User: Which surface does this nanobody cover on its target, a winged helix-turn-helix transcriptional regulator from Gemmatimonadota?

Target: MSGVPVESESPHVKETARMLRCLGHPVRLCILDLLERRGELTVGEIHDALDLEQAAASQHLNLMRDRGILARRKEGVNAYYRIGDDRALKVLACIRSGQP

Starting nanobody: QVQLQESGGGLVQAGSSLRLACAATGSIEDVDAVGWYRQAPGKQRGMVAIIYFLGFIIYADSVKGRFTISRDNAKNTVYLQMNSLKPEDTATYYCHAGIFAGRRPRRGTYHYWGQGTQVTVSS

Folding the sequences together gives this model.
């Protein structure tokens, strides 16, 4: 019998791997958890909640937005972040189900 | 309302260990993080360690490798294991529980504090 073809890479697998690499950071997982539980938050609310410098929080949020994991909307002078990728919610649910 | 009760403080010699406990009661389902803060005389209250709802942990640089925060969800208790204690660790240690701002429902941040427990480390 002939061998089974081996798939090396696909655009979907590469995109998913990039998203998972972004989520492979404790702070970014905490940001996901807060946003899922609390709804949308500003940079100020996130950096206060996580005891981060504002610049550090902005860097995490910008990376997560650039990857499509978060979405941002403006309302007046404030920018609000929310979860914008259902795959991130599935990752979060998996992490939560593994807790003791 | 969330009530926090600290225990485990005391007077010890440098190099010793202590374990603090913070038992939480009340409306604890919404708590986002539980942590330990400390305040030495004449100084501002500073973060020592925080454990978040998902179990991720942040430590102050001055305690990394010496202190360990942990959680027992069955007892609604958070612990701070303090090893290799130094005189500069002398402070009143406070348990803190945070319910952070949100839009589901809309609310501000709430902070709950215990009464504190004294840790004194003699040289």
């Amino acid at each position: 019998m002939s061998g089974v073809p081996v798939e090396s890479e696909s655009p979907h697998v590469k995109e998913t791997a990039r998203m998972l690499r972004c989520l492979g950071h404790p702070v970014r997982l905490c940001i996901l958890d807060l946003l899922e539980r609390r709804g949308e938050l500003t940079v100020g609310e996130i950096h206060d909640a996580l005891d981060l410098e504002q610049a550090a929080a902005s860097q995490h949020l910008n990376l997560m937005r650039d990857r499509g994991i978060l979405a941002r909307r403006k309302e007046g002078v404030n920018a609000y972040y929310r979860i914008g990728d259902d795959r991130a919610l599935k990752v979060l649910a998996c992490i939560r189900s593994g807790q003791p | 309302q969330v009530q926090l009760q600290e225990s485990g403080g005391g007077l010890v010699q440098a190099g010793s260990s202590l374990r603090l406990a913070c038992a939480a009661t009340g409306s604890i389902e919404d708590v986002d993080a539980v942590g330990w803060y400390r305040q030495a005389p004449g100084k501002q209250r500073g973060m020592v360690a925080i454990i978040y709802f998902l179990g991720f942990i942040i430590y102050a640089d001055s305690v990394k490798g010496r202190f360990t925060i942990s959680r027992d969800n069955a007892k609604n208790t958070v612990y701070l294991q303090m090893n290799s204690l130094k005189p500069e660790d002398t402070a009143t240690y406070y348990c803190h529980a945070g319910i952070f701002a949100g839009r589901r429902p809309r609310r501000g941040t709430y902070h709950y504090w215990g009464q504190g427990t004294q840790v004194t480390v003699s040289s």

Model: It covers a mostly helical face, where the target's nonpolar Leu29, Cys30, Leu34, Ala49 and Leu50 lie beside charged Arg37, Arg38 and Glu45. Numbering runs sequentially along each chain, without an antibody scheme. All structures and outcomes here are computed predictions, unverified by measurement.

User: The binder's Tyr52 touches target Cys30 and Leu50 and hydrogen-bonds to the Ala49 and Leu50 backbones; its Phe53 contacts target Arg37 and Gln99. Is binding enhanced by Y52W+F53L?

Model: No, predicted binding is diminished. No reliable pose emerges, though losing the tyrosine hydroxyl may matter.

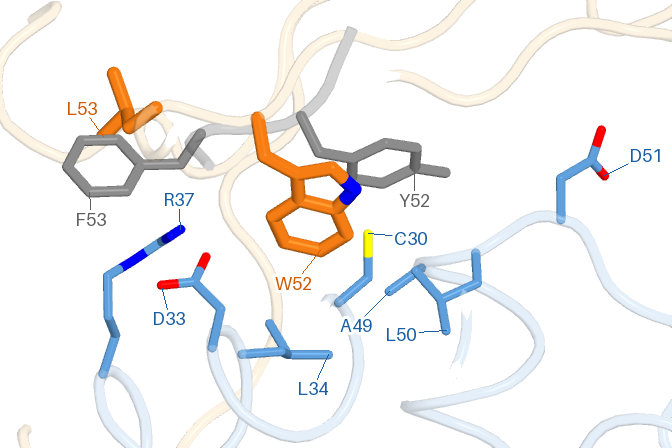
Y52W+F53L is shown with old side chains gray, new ones orange and target residues blue, including Cys30, Arg37 and Leu50. Throughout, dashed lines are the polar contacts of just the one model drawn; the description keeps to bonds found in a majority of the models.

User: I'm planning G55L+R103P. Gly55 grazes target Gln99, while Arg103 contacts target Arg38 and Glu40 and salt-bridges Glu45. What happens to binding?

Model: It is expected to decrease. The placement is uncertain, but proline lacks both arginine's charge and its backbone hydrogen-bond donor.

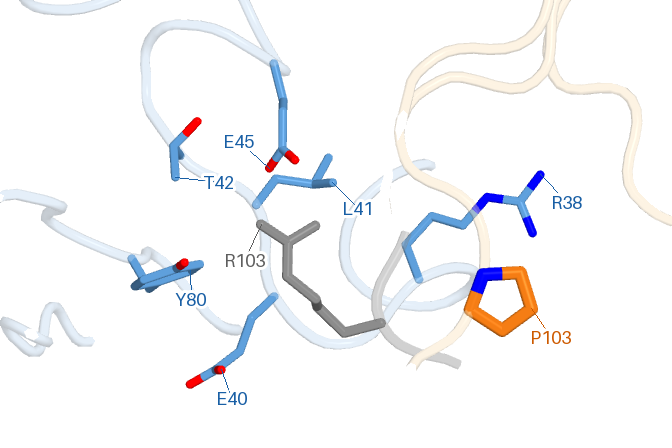
R103P is shown with target Arg38, Glu40 and Glu45.

User: Does Y52F+L54Y+R107D improve binding? Tyr52 bonds to the target backbone, Leu54 contacts target Asp33, Leu92, Arg96 and Gln99, and Arg107 sits near the like-charged target Arg38.

Model: No, it makes predicted binding worse, with no dependable pose. The lost hydroxyl or added bulk may outweigh any relief of repulsion.

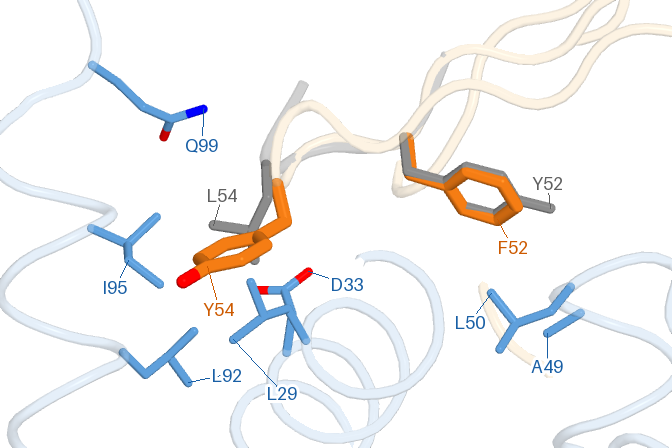
Y52F+L54Y is overlaid on the earlier pose near target Asp33, Leu50 and Leu92.

User: True or false: L54M+G55L, replacing that same leucine and the glycine beside target Gln99, would favor binding.

Model: False; it is predicted to disfavor binding. There are no trustworthy contacts to explain why, though this CDR2 turn may need glycine's flexibility.

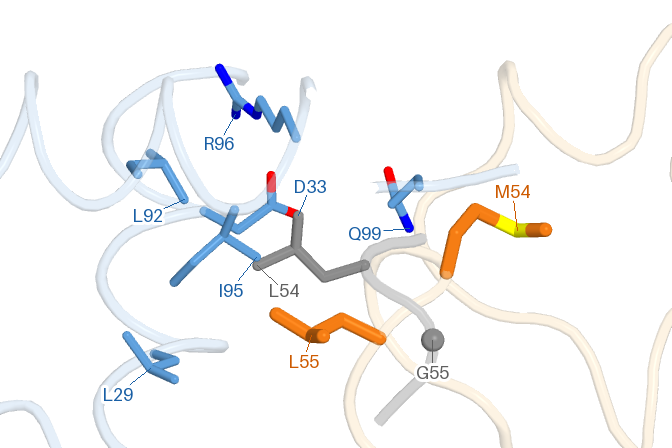
L54M+G55L is overlaid on the earlier pose near target Leu92, Arg96 and Gln99.

User: Phe53 rests against target Arg37, and Phe56 against target Pro26, Leu29 and Cys30. Does F53Y+F56Y disrupt association?

Model: No, modelled association is strongly promoted, and this becomes the current lead. The nanobody shifts, putting Tyr53 against target Arg96 and Tyr56 against target Val27, Cys30 and Leu50, while binder Arg107 leaves target Arg38. Polar-tipped rings may suit this mixed surface, but neither change can be credited alone.

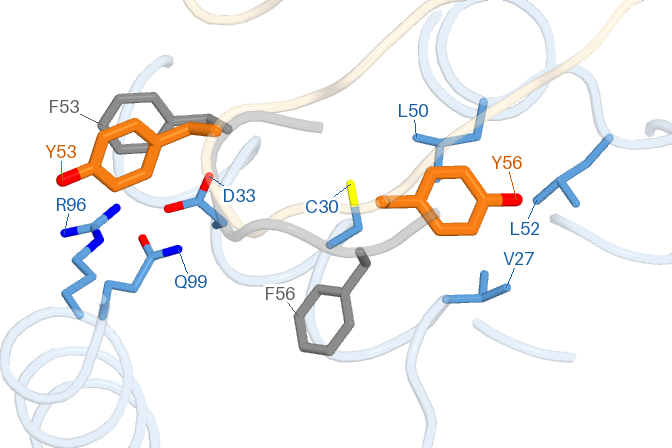
F53Y+F56Y is shown with target Val27, Cys30, Leu50 and Arg96.

User: Tyr52 now touches target Cys30, Leu34, Ala49 and Leu50, and Arg103 pairs with target Asp51. Claim: Y52P+R103S binds better than the current lead. Agree or disagree?

Model: Disagree; it is predicted to bind far worse and finds no convincing placement. Removing a well-packed ring and a salt bridge together is probably costly.

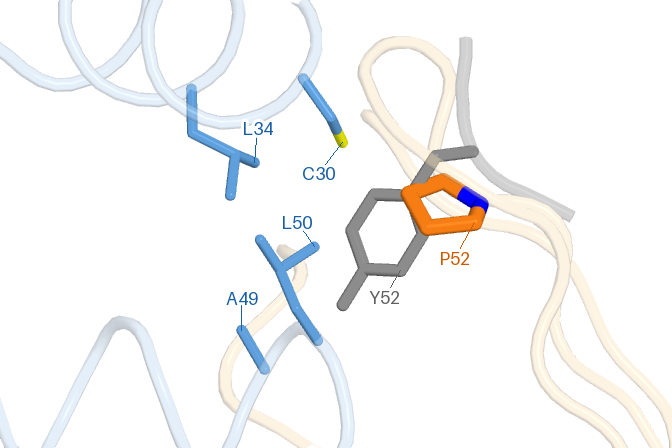
Y52P is overlaid on the earlier pose near target Cys30, Leu34, Ala49 and Leu50.

User: Asp32 touches target Leu34 and salt-bridges Arg37 and Arg38; Leu54 meets target Leu29 and Asp33. Is binding enhanced by D32N+L54P?

Model: No, predicted binding is greatly diminished. Asn32 hydrogen-bonds to target Asp33 and touches Arg37, while Pro54 meets target Leu29 and Cys30. These neutral contacts probably cannot replace the salt bridges.

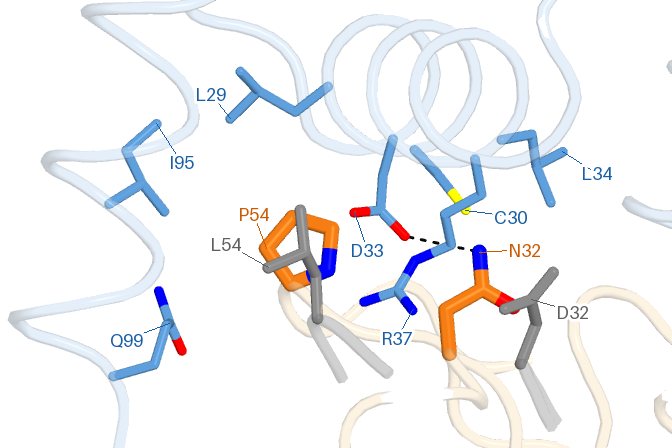
D32N+L54P is shown with target Leu29, Cys30, Asp33 and Arg37.

User: I'm planning D32S+Y52Q, replacing that arginine-binding aspartate and the ring on target Cys30 and Leu50. What happens?

Model: Computed binding decreases. Ser32 touches target Arg37 without a salt bridge, and Gln52 keeps the bond to target Ala49's backbone but loses the ring's packing. New CDR3 hydrogen bonds to target Asp48 apparently fail to compensate.

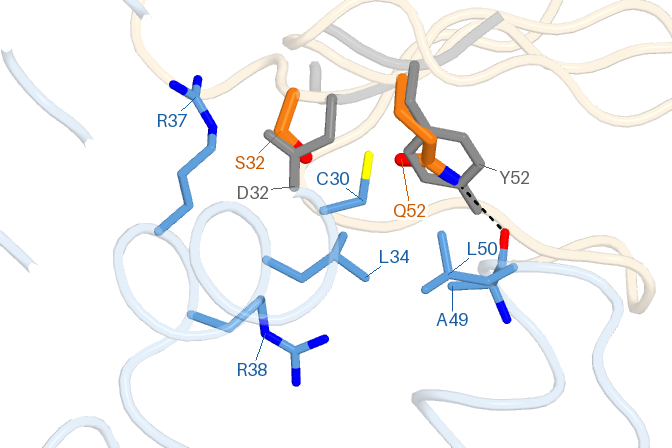
D32S+Y52Q is shown with target Arg37, Arg38 and Ala49.

User: Does D32K+Y56R improve binding? Asp32 pairs with the target arginines, and Tyr56 covers target Val27, Cys30 and Leu50.

Model: No, it makes predicted binding much worse. The pose is unresolved, but lysine would plausibly repel those arginines, and Arg56 would bring charge to a nonpolar patch.

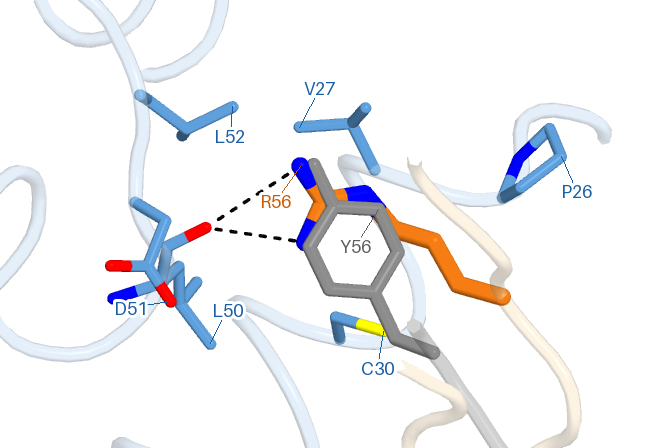
Y56R is shown with target Val27, Cys30 and Leu50.

User: In CDR3, Phe100 touches target Leu41, and Pro105 has no lasting contact. True or false: F100I+P105G would favor binding.

Model: True, by a large predicted margin, so this mutant becomes the current lead. The pose shifts, and Ile100 nestles among target Leu34, Arg38, Leu41, Glu45 and Ala49, while binder Tyr37 and Ile50 reach target Asp51. Gly105 makes no steady contact but may let the loop resettle; the two contributions cannot be separated.

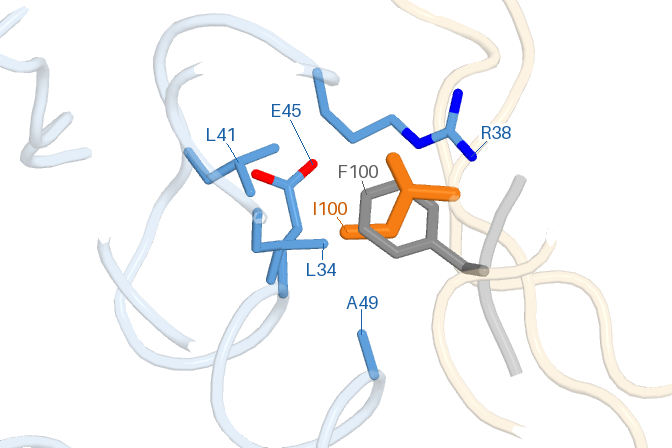
F100I is shown with target Leu34, Arg38, Leu41, Glu45 and Ala49.

User: Asp30's backbone bonds to target Arg38, and Leu54 lies among target Leu29, Asp33, Leu92 and Ile95. Arg107 now contacts target Glu40 and Leu41 and salt-bridges Glu45. Does D30E+L54Y+R107K disrupt association?

Model: Yes, modelled association is severely disrupted, leaving no credible pose. Charges are conserved, so shape may be responsible, perhaps with tyrosine crowding leucine's niche.

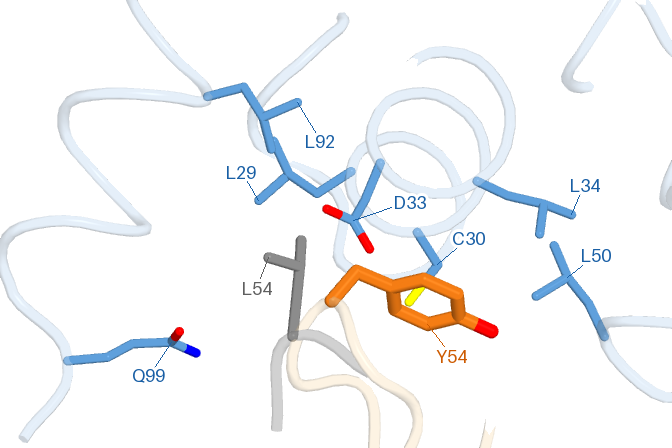
L54Y is shown with target Leu29, Asp33 and Leu92.

User: Ala33 only brushes target Ala49, while Arg107 holds target Glu45. Claim: A33W+R107M beats the current lead. Agree or disagree?

Model: Disagree; it is expected to bind far worse. Trp33 leans on target Ala49, but Met107 disengages, and binder Tyr37 and Ile50 lose target Asp51. The added packing seems a poor trade for those polar links.

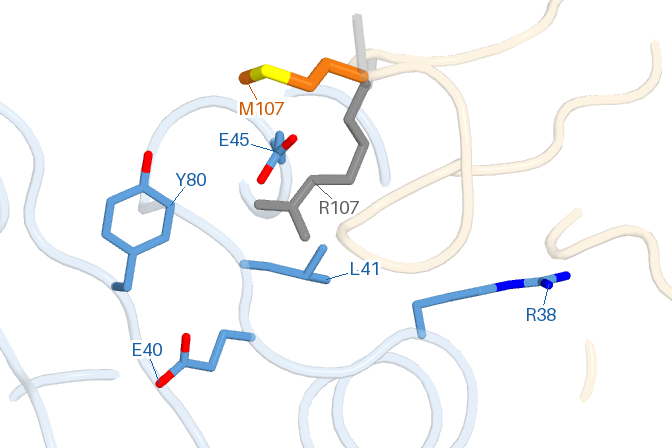
R107M is shown with target Glu40, Leu41 and Glu45.

User: Ile50 rests on target Asp51, and Tyr56 on target Pro26 and Cys30. Is binding enhanced by I50N+Y56V?

Model: No, predicted binding is sharply diminished. Asn50 hardly reaches target Asp51, while Val56 keeps the ring's partners. Thinner coverage may contribute, but the contacts explain little of so large a drop.

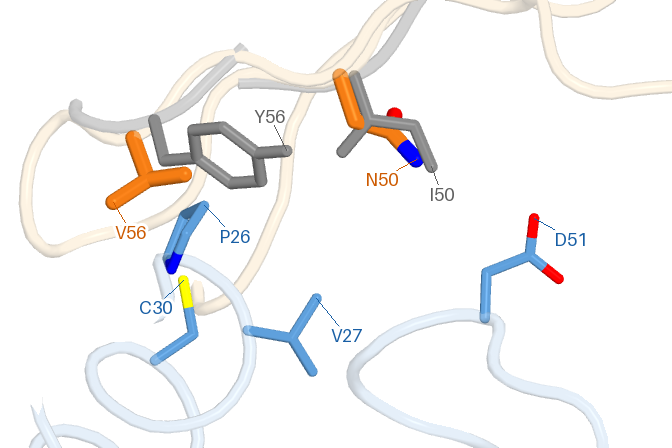
I50N+Y56V is shown with target Pro26, Cys30 and Asp51.

User: I'm planning I100F+R104F. Ile100 sits among target Leu34, Leu41 and their neighbors; Arg104 pairs with target Glu75 and touches Tyr80, near Arg73. What happens?

Model: Computed binding decreases steeply. In a shifted pose, Phe100 keeps only target Leu34 and Ala49, and Phe104 meets target Gly39 and Glu40. Binder Tyr37 and Ile50 lose target Asp51, so the rearrangement may be to blame.

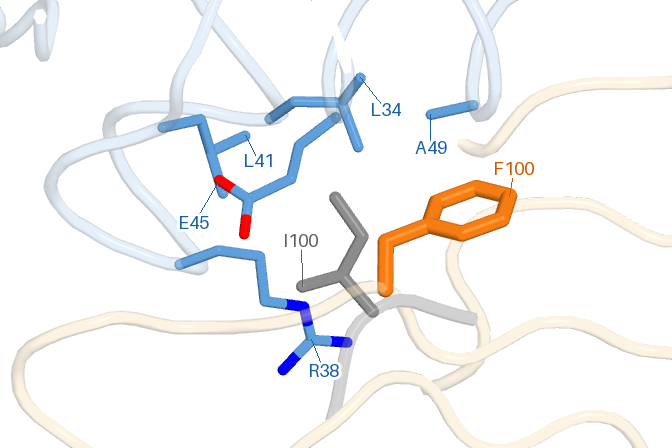
I100F is shown with target Leu34, Leu41 and Ala49.

User: Does Y52G+I99F+R104Y improve binding? Tyr52 holds target Cys30 and Leu50, Ile99 touches target Arg38, and Arg104 pairs with target Glu75.

Model: No, it makes predicted binding far worse, without a settled pose. Losing the Tyr52 side chain is a plausible cause, though it is not isolated.

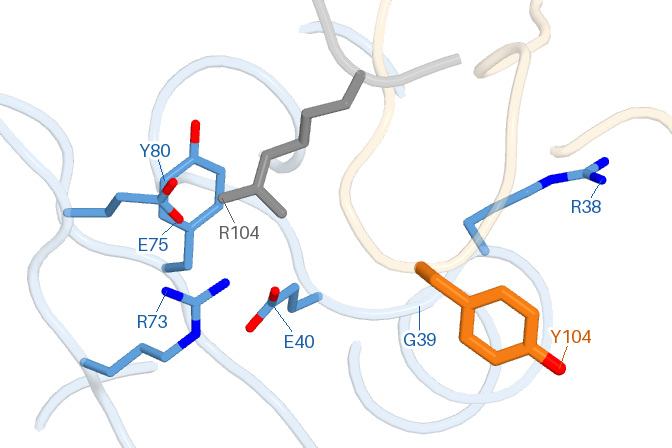
R104Y is overlaid on the earlier pose near target Arg73, Glu75 and Tyr80.

User: Ala33 still grazes target Ala49, Ile100 sits by target Leu34 and Leu41, and Arg104 pairs with target Glu75. True or false: A33R+I100F+R104G would favor binding.

Model: True; predicted binding improves, making this the current lead. Arg33 hydrogen-bonds to the backbones of target Asp48 and Ala49 and lies along Ala49, Leu50 and Asp51. Phe100 touches target Arg38, Leu41 and Glu45, while Gly104 has no steady partner. Arginine's reach toward backbone carbonyls at a helix end may help. Phenylalanine at 100 appears in both better and worse mutants, so its effect probably depends on context.

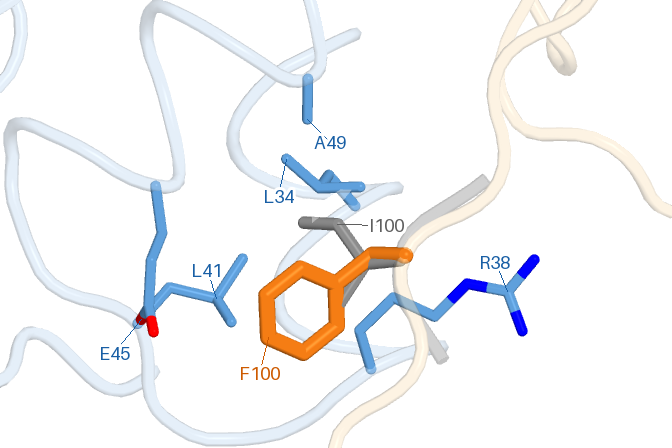
I100F is shown with target Arg38, Leu41 and Glu45.

User: Which design is best overall?

Model: That last mutant, predicted to bind far better than the start. It carries A33R+F53Y+F56Y+R104G+P105G, with position 100 back to phenylalanine.

Final nanobody: QVQLQESGGGLVQAGSSLRLACAATGSIEDVDRVGWYRQAPGKQRGMVAIIYYLGYIIYADSVKGRFTISRDNAKNTVYLQMNSLKPEDTATYYCHAGIFAGRGGRRGTYHYWGQGTQVTVSS

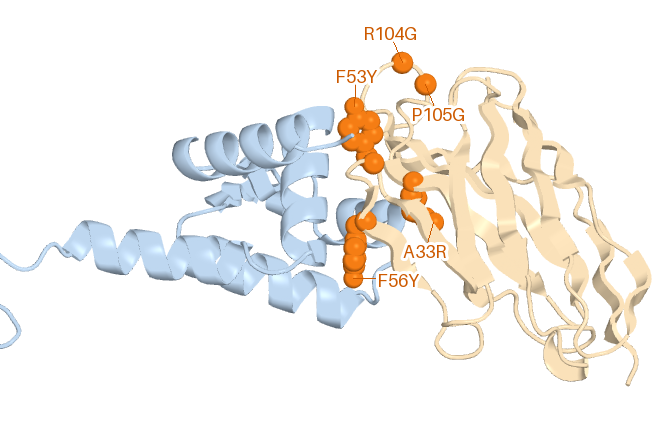
The final complex shows the target in pale blue, the binder in pale orange and side chains differing from the start as orange spheres.

User: What does this target want from a binder?

Model: Changes always come in groups here, so individual preferences are inferences. The predictions favor binder Tyr52 and Tyr56 over the nonpolar patch around target Cys30, Tyr53 beside target Arg37, and leucine at 54 against target Leu29 and Leu92. Binder position 100 suits a hydrophobic side chain, isoleucine or phenylalanine, near target Leu41.

Around that core, they favor an acidic Asp32 facing target Arg37 and Arg38, a basic Arg107 facing target Glu45, Arg33 bonding to the target backbone, and Tyr37 and Ile50 meeting target Asp51. They disfavor combinations that replace the binder's Tyr52, Leu54, Gly55 or Arg107, neutralize or reverse its Asp32, or remove its ring at 56.